Substitutions in a minibinder against a xylose isomerase domain protein

The target is the xylose isomerase domain protein TIM barrel from Chloroflexota.

Target sequence: MRFGVCISPDQIEAVAAAGFDFCELPARAVMPFDDDAAAAPALRAIAAAPIRPESFNVLVPAEIPLCGPHADLGVLRAYLRRAFSRMASLGAAIAVLGSGAARRIPDGWSRDQALDQLADAVALAGEEAGRYGITLALEHLNRRECNVFNTIGECATFIRERGLRDVRLLADLYHIEVEREPLDAVASAMPQVAHVHVAGGGRQSPDAPGYDYAGFMRILRNAGYDARISAECSWHNLAEQAPVTFAFMRTHWQGGRS

Starting binder sequence: SDEAEARKRLLRVQYANAKAEAKRRGMTPLDFMAEKASESAKFNDRKFSKEDVKELIDALDSGNIPVSKIAKFFNIFIAVNEAVRRE

In silico complex, binder last:
């Protein structure tokens, strides 16, 4: 099991010092709208960091809509090629497609049309990621953040029914808890899970109380999941908290072994 | 190119949305966007001045968007929209 944290590039050294195996960065860290010359200093800084950004999130900004009247697969493809080529150069293995604002179905737009557009966009993203050796993980988001793909079960059904062979799942404890998604639905989706996000109550660090972290770890272990887990949460003081959070994540993973 | 023209079309959509939002707040587009870009600097590495926002507005109002500015203008809208989402 590899343990990571969702952070910005200026936080990598603190997370590495805490003992995390990798970091997870937002796609904007590779500057996907900018040309290679403009992006090069940022990419060099990340390349020099003590741990690799093995995963990326916040993949597609709202300004590139995935459905609705302004969706454009050509714009999406060019954006993703620039993003994924730079991510791959930095050692990325996973790209998380949450992108709630980009995927949101506009008011008054046909849901059936939106789902057809989203199938095309998600398929394209999975194919383009695969071209660079990156696995695309589709993230479920609670209903307060987005109006589509609100449970892992819904994501799994969509991938299966639309034949999205290049797409895997992210399992997110925060969104599972907020949606009160049954843990047996999570367990059923585990064969398709390529990445995991965790948090504690109120989206604090995983060591905070309020969520069934141990129950979620039991599901991962029972499924034979042995890949990556990232903490995605709010921090009061990352440098002080990160060592405690790393120890918690490691201990609760090890403590579940028999 | 067809991609550059598609990106300019999306910038025009973003600008129409920003103008509508500024109107709902009783603000000029410049004051609204400059305020939100300044707020976004608290959460992002990128900083955009009022002059950067004015350059964007002048290009969008004229209908002449330089290809060399497309990336900068997307990044300005991203900053503005992120600040709005955090309200």
């Amino acid at each position: 099991m590899r343990f990571g944290v969702c952070i910005s590039p200026d936080q990598i050294e603190a997370v590495a010092a805490a003992g995390f195996d990798f970091c997870e960065l937002p796609a904007r860290a590779v500057m996907p709208f900018d040309d290679d010359a403009a992006a090069a200093p940022a990419l060099r800084a990340i390349a020099a960091a003590p741990i690799r950004p093995e995963s990326f999130n916040v993949l597609v900004p709202a300004e590139i809509p995935l459905c609705g009247p302004h969706a454009d697969l050509g714009v999406l493809r060019a954006y993703l090629r620039r993003a994924f080529s730079r991510m791959a150069s930095l050692g990325a293995a996973i790209a998380v497609l949450g992108s709630g604002a980009a995927r949101r179905i506009p008011d008054g737009w046909s849901r059936d049309q939106a789902l057809d557009q989203l199938a095309d966009a998600v398929a394209l993203a999975g194919e383009e990621a695969g071209r660079y050796g990156i696995t695309l993980a589709l993230e479920h988001l609670n209903r307060r953040e987005c109006n589509v793909f609100n449970t892992i079960g819904e994501c799994a059904t969509f991938i299966r029914e639309r034949g999205l062979r290049d797409v895997r799942l992210l399992a997110d404890l925060y969104h599972i808890e907020v949606e009160r998604e049954p843990l047996d639905a999570v367990a059923s989706a585990m064969p398709q899970v390529a990445h995991v996000h965790v948090a504690g109550g109120g989206r604090q660090s995983p060591d905070a109380p309020g969520y069934d972290y141990a129950g979620f770890m039991r599901i991962l272990r029972n499924a034979g999941y042995d890949a990556r887990i990232s903490a995605e949460c709010s921090w009061h003081n990352l440098a002080e908290q990160a060592p405690v959070t790393f120890a918690f994540m490691r201990t609760h993973w090890q403590g579940g072994r028999s | 190119s067809d991609e550059a023209e598609a990106r300019k079309r999306l910038l025009r959509v973003q600008y129409a949305n920003a103008k509508a939002e500024a109107k709902r707040r009783g603000m000029t587009p410049l004051d609204f966007m400059a305020e939100k870009a300044s707020e976004s600097a608290k959460f992002n590495d990128r900083k955009f001045s009022k002059e950067d926002v004015k350059e964007l507005i002048d290009a969008l109002d004229s209908g002449n968007i330089p290809v060399s500015k497309i990336a900068k203008f997307f990044n300005i809208f991203i900053a503005v929209n992120e600040a709005v989402r955090r309200e």

Nothing here is measured in a laboratory: all structures and outcomes are computed predictions.

Design 1. Problem: In the binder's fourth helix, Ala71 rests against target Phe33, and Phe74 against target Phe33 and Glu63. Claim: the Ala71Met, Phe74Met variant and the starting design are predicted to bind about equally. True or false? Solution: False; the variant is predicted to bind far worse and is dropped. It cannot be placed reliably on the target. Methionine may crowd position 71 or fit poorly at 74, but the effects cannot be separated.

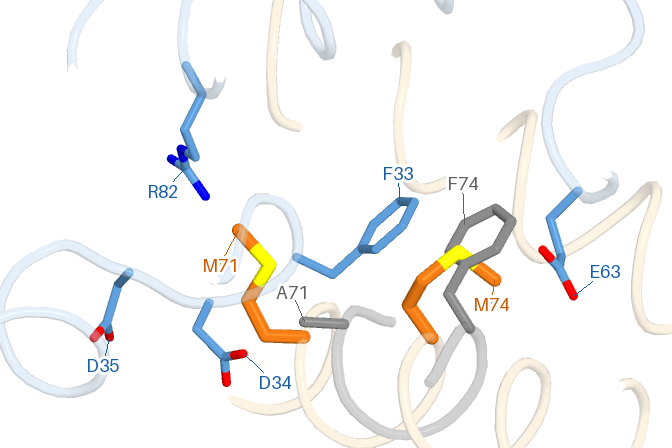
Ala71Met and Phe74Met near target Phe33, Asp34 and Glu63, with old side chains gray, new ones orange and target residues blue. Here and below, any dashes link polar atoms that lie close in one sampled model; the discussion ignores those that don't recur across predictions.

Design 2. Problem: On that same helix, Phe74 lies against target Phe33 and Glu63, while Phe77 only grazes Glu63. Do Phe74Tyr and Phe77Leu make this a better binder? Solution: No, a much worse one in the prediction, and neither is kept. The modelled complex is too uncertain to show new contacts. Burying tyrosine's hydroxyl could be costly, although the leucine may also contribute.

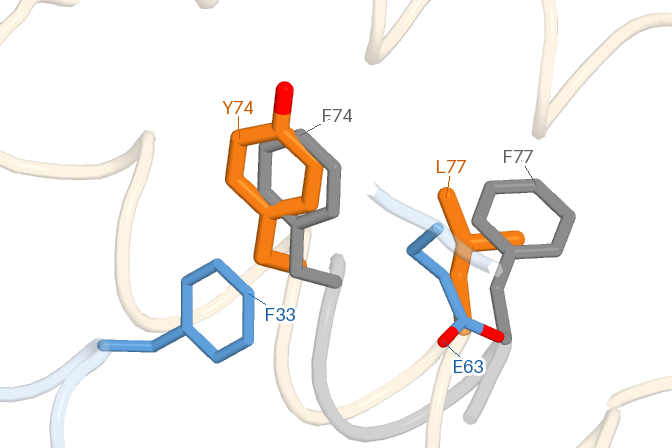
Phe74Tyr and Phe77Leu beside target Phe33 and Glu63.

Design 3. Problem: Arg46, in a binder loop, forms a salt bridge with target Asp34. Does Arg46Glu bring about stronger binding than that of the starting design? Solution: No, predicted binding weakens sharply, so arginine stays. No dependable binding arrangement emerges. Reversing the charge probably turns attraction to Asp34 into repulsion between carboxylates.

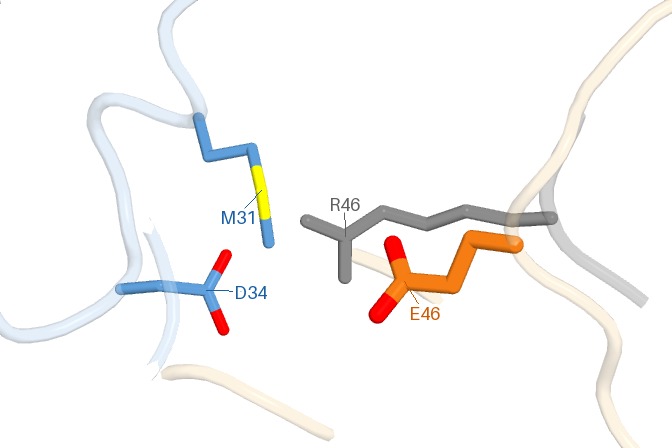
Arg46Glu with target Met31 and Asp34.

Design 4. Problem: The binder's Ala71 and Ile78, in its fourth helix, both contact target Phe33, and Ile78 also meets target Glu63. Claim: the Ala71Arg, Ile78Lys variant and the starting design are predicted to bind about equally. True or false? Solution: False; modelled binding is far worse, and the starting design remains the best design so far. Where the variant sits is unclear. A long, charged arginine may not fit alanine's space beside Phe33, though the lysine's share is unknown.

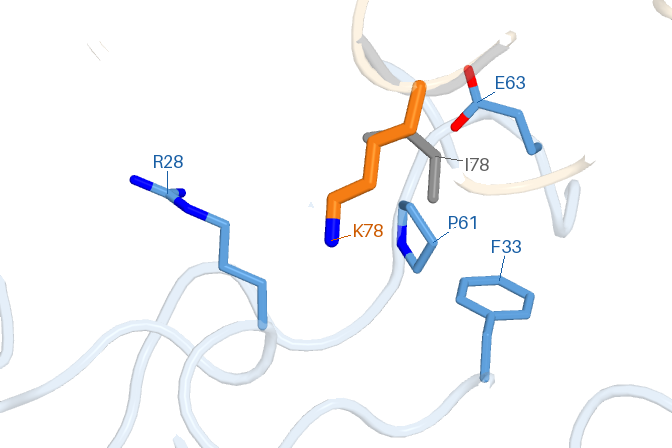
Ile78Lys, overlaid on the earlier design's pose, with target Arg28, Phe33, Pro61 and Glu63.

Design 5. Problem: Arg7, in the binder's first helix, leans on target Val75 and lies near the similarly charged target Arg82. Does Arg7Phe make this a better binder? Solution: Yes, it is predicted to be far better, and it becomes the best design so far. Phe7 settles against target Ala78 and Tyr79. Binder Ala6 now meets target Val75, binder Leu10 reaches target Ile64, and binder Gln14 hydrogen-bonds to the backbone of target Glu63. The ring plausibly covers a nonpolar patch on the target helix, and removing the charge repulsion may help too.

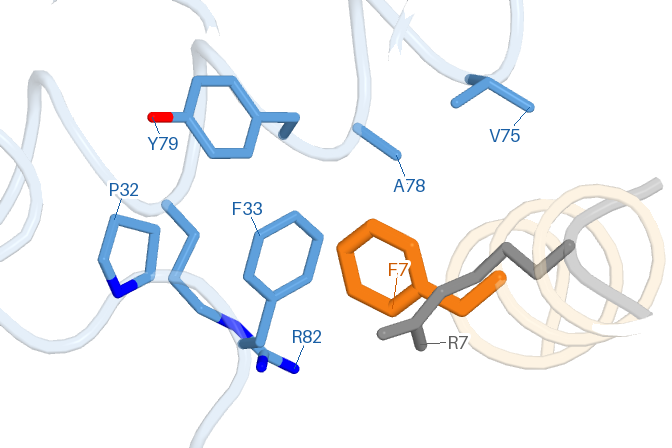
Arg7Phe among target Phe33, Val75, Ala78, Tyr79 and Arg82.

Design 6. Problem: Ser38, in the binder's second helix, has no consistent contact with the target. Does Ser38Lys bring about stronger binding than that of the best design so far? Solution: No; predicted binding roughly matches it, and serine stays. Lysine finds no lasting partner either, presumably because this position lies away from the interface.

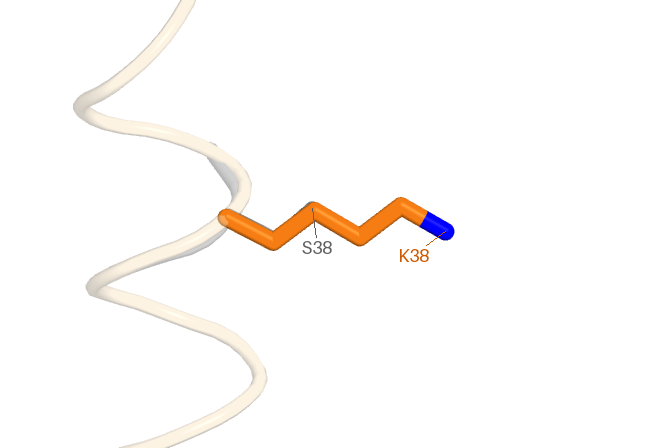
Ser38Lys, with no target residue near enough to draw.

Design 7. Problem: Glu3, in the binder's first helix, now forms a salt bridge with target Arg82. Claim: the Glu3Met variant and the best design so far are predicted to bind about equally. True or false? Solution: False; the variant is expected to bind much worse and is set aside. Met3 lies against target Ala78 and Arg82 but cannot pair with the arginine's charge. Nonpolar contact seems a poor replacement for an acid here.

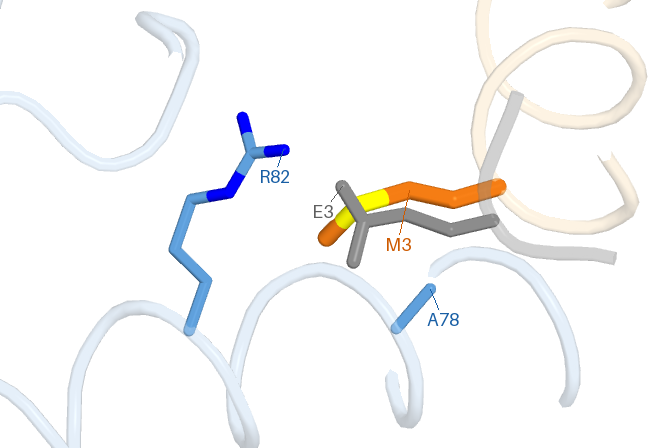
Glu3Met beside target Ala78 and Arg82.

Design 8. Problem: The binder's Phe7 covers target Ala78 and Tyr79. Does Phe7Ala make this a better binder? Solution: No, a far worse one by prediction, so phenylalanine stays. Ala7 only brushes target Val75. Binder Leu10 gains target His70 but loses Ile64, binder Ala6 leaves Val75, and the bridge from binder Glu3 to target Arg82 disappears. Since alanine is also uncharged, the gain in design 5 probably depends on the ring's packing as well as any relief of repulsion.

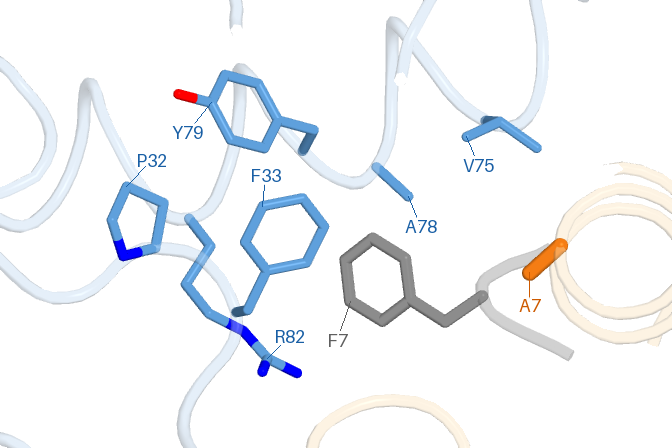
Phe7Ala among target Phe33, Val75, Ala78, Tyr79 and Arg82.

Design 9. Problem: The binder's Val13, in the first helix, rests on target His70, and its Ala71, in the fourth, now only skims target Phe33 and Asp34. Do Val13Ile and Ala71Gly bring about stronger binding? Solution: No; computed binding is about level with the best design so far, and neither is kept. Ile13 still meets His70, and Gly71 grazes Phe33. Binder Phe7 trades target Tyr79 for Val75, which binder Ala6 releases. The bridge from binder Glu3 to target Arg82 also goes, so its loss may not fully explain design 7.

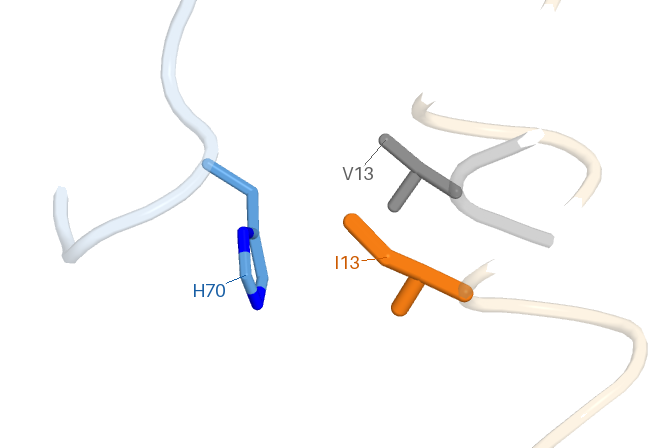
Val13Ile next to target His70.

Design 10. Problem: Asp2, at the start of the binder's first helix, has no regular partner on the target. Claim: the Asp2Glu variant and the best design so far are predicted to bind about equally. True or false? Solution: True, about equally in the prediction, and aspartate is retained. Glutamate keeps the charge, and its extra length apparently reaches nothing useful.

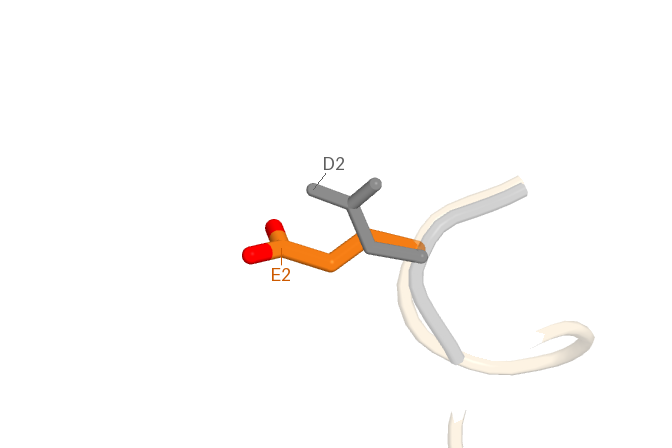
Asp2Glu, with no target residue within drawing range.

Design 11. Problem: The binder's Asn17, in the first helix, lightly touches target His70, and its Phe74, in the fourth, sits against target Phe33. Do Asn17Leu and Phe74Ile make this a better binder? Solution: Yes, predicted binding improves, and both join Phe7 in the best design so far. Leu17 still only grazes His70, and Ile74 still meets Phe33, so the contacts do not explain the gain. Leucine might steady its helix, or isoleucine might fit more snugly, but neither is tested alone.

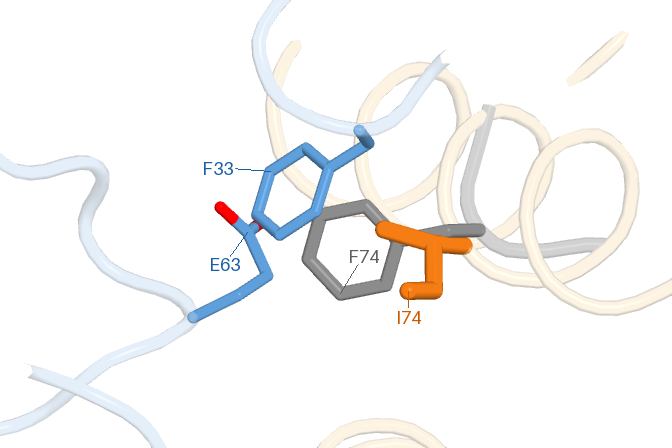
Phe74Ile beside target Phe33 and Glu63.

Design 12. Problem: The binder's Leu10, in the first helix, nestles among target Phe33, Ile64 and Val75, while its Phe77 skims target Glu63. Do Leu10Val and Phe77Ser bring about stronger binding? Solution: No; modelled binding about matches the best design so far, which stands. Val10 keeps only Val75, which binder Arg9 now also touches, and Ser77 remains marginal at Glu63. A smaller nonpolar residue seems adequate at 10, and the ring at 77 looks dispensable.

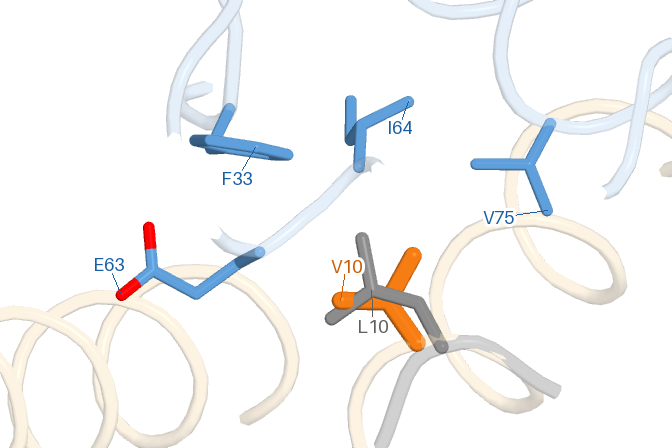
Leu10Val with target Phe33, Glu63, Ile64 and Val75.

Design 13. Problem: In the binder's fourth helix, Phe77 brushes target Glu63, and Glu82 makes no persistent target contact. Claim: the Phe77Met, Glu82Tyr variant and the best design so far are predicted to bind about equally. True or false? Solution: True; expected binding is similar, and neither substitution is carried forward. Met77 scarcely reaches Glu63 and Tyr82 gains no firm contact, suggesting that both positions are peripheral.

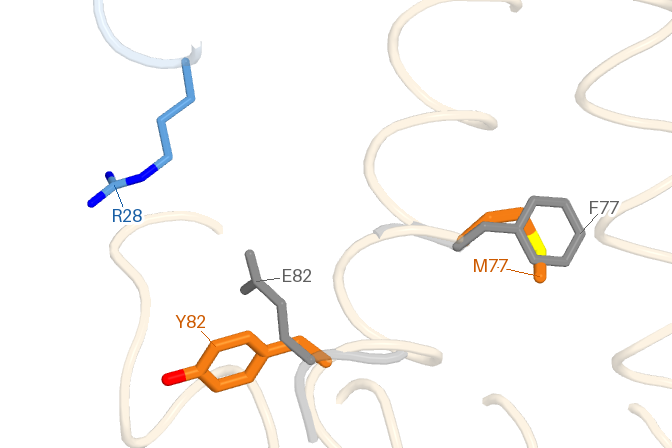
Phe77Met and Glu82Tyr with target Arg28.

Design 14. Problem: The binder's Ile78 lies against target Phe33 and Glu63. Does Ile78Arg make this a better binder? Solution: No, it is predicted to be little different, and isoleucine stays. Arg78 keeps the same partners, perhaps because its hydrocarbon stem can stand in for isoleucine. This casts suspicion on Ala71Arg in design 4, although that design has lysine at 78 and a different background.

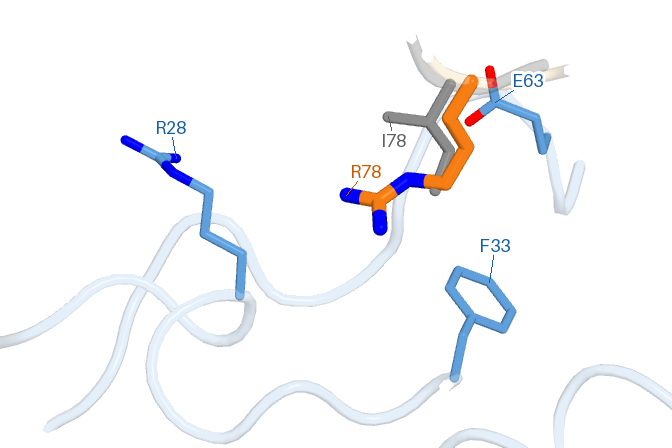
Ile78Arg near target Arg28, Phe33 and Glu63.

Design 15. Problem: The binder's Leu10 contacts target Phe33, Ile64 and Val75, and its Asn81, in the fourth helix, hydrogen-bonds to target Glu63. Do Leu10Gly and Asn81Phe bring about stronger binding than that of the best design so far? Solution: No, predicted binding weakens greatly, and both are dropped. Gly10 hardly reaches Val75, and Phe81 grazes Glu63 without the hydrogen bond. Lost packing, a helix loosened by glycine and the missing bond could each contribute.

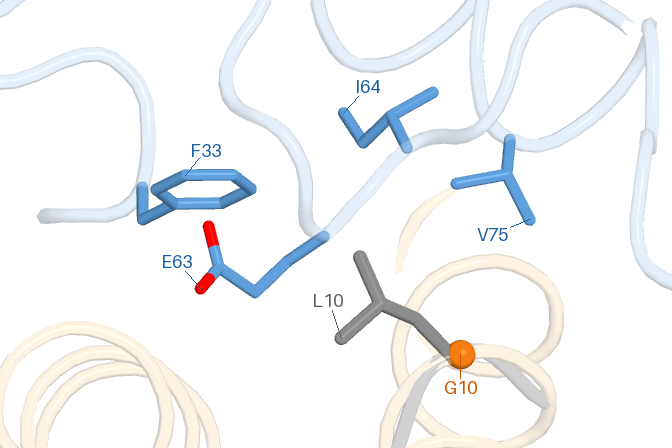
Leu10Gly with target Phe33, Glu63, Ile64 and Val75.

The best design overall is design 11, which carries Arg7Phe, Asn17Leu and Phe74Ile and is predicted to bind far better than the starting design.

Final binder sequence: SDEAEAFKRLLRVQYALAKAEAKRRGMTPLDFMAEKASESAKFNDRKFSKEDVKELIDALDSGNIPVSKIAKFINIFIAVNEAVRRE

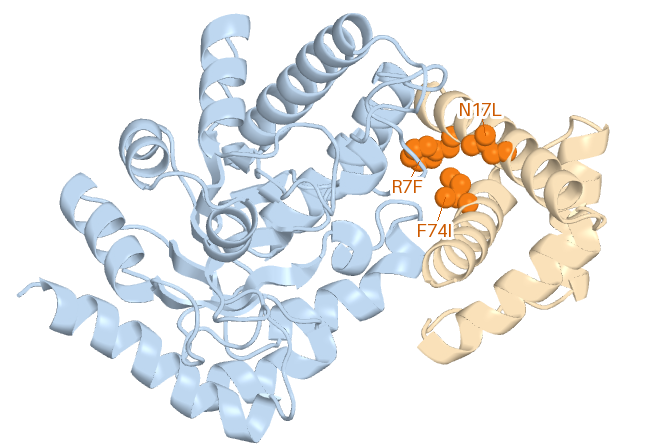
The whole final complex, with the target pale blue, the binder pale orange and side chains that differ from the start as orange spheres.

What, then, does this target want? The predictions favor nonpolar packing bordered by complementary polar groups. On the binder's first helix, they favor a large hydrophobe such as phenylalanine at 7, against target Phe33, Ala78 and Tyr79, with leucine or valine at 10 against target Val75, and valine or isoleucine at 13 against target His70. On the fourth helix, they favor a small residue at 71, isoleucine at 74 (tested only alongside Leu17), and isoleucine or arginine at 78, all around target Phe33.

At the border, the final model pairs binder Glu3 with target Arg82 and binder Arg46 with target Asp34, and single substitutions support keeping both charges. It also links binder Arg9 to target Asp72, and binder Asn81 and Arg85 to target Glu63, though none of these is tested alone.

The predictions disfavor arginine or alanine at binder position 7, methionine at 3 and an acid at 46. Less certainly, because the substitutions come in pairs, they also disfavor bulk at 71, methionine or tyrosine at 74, and glycine at 10 together with phenylalanine at 81.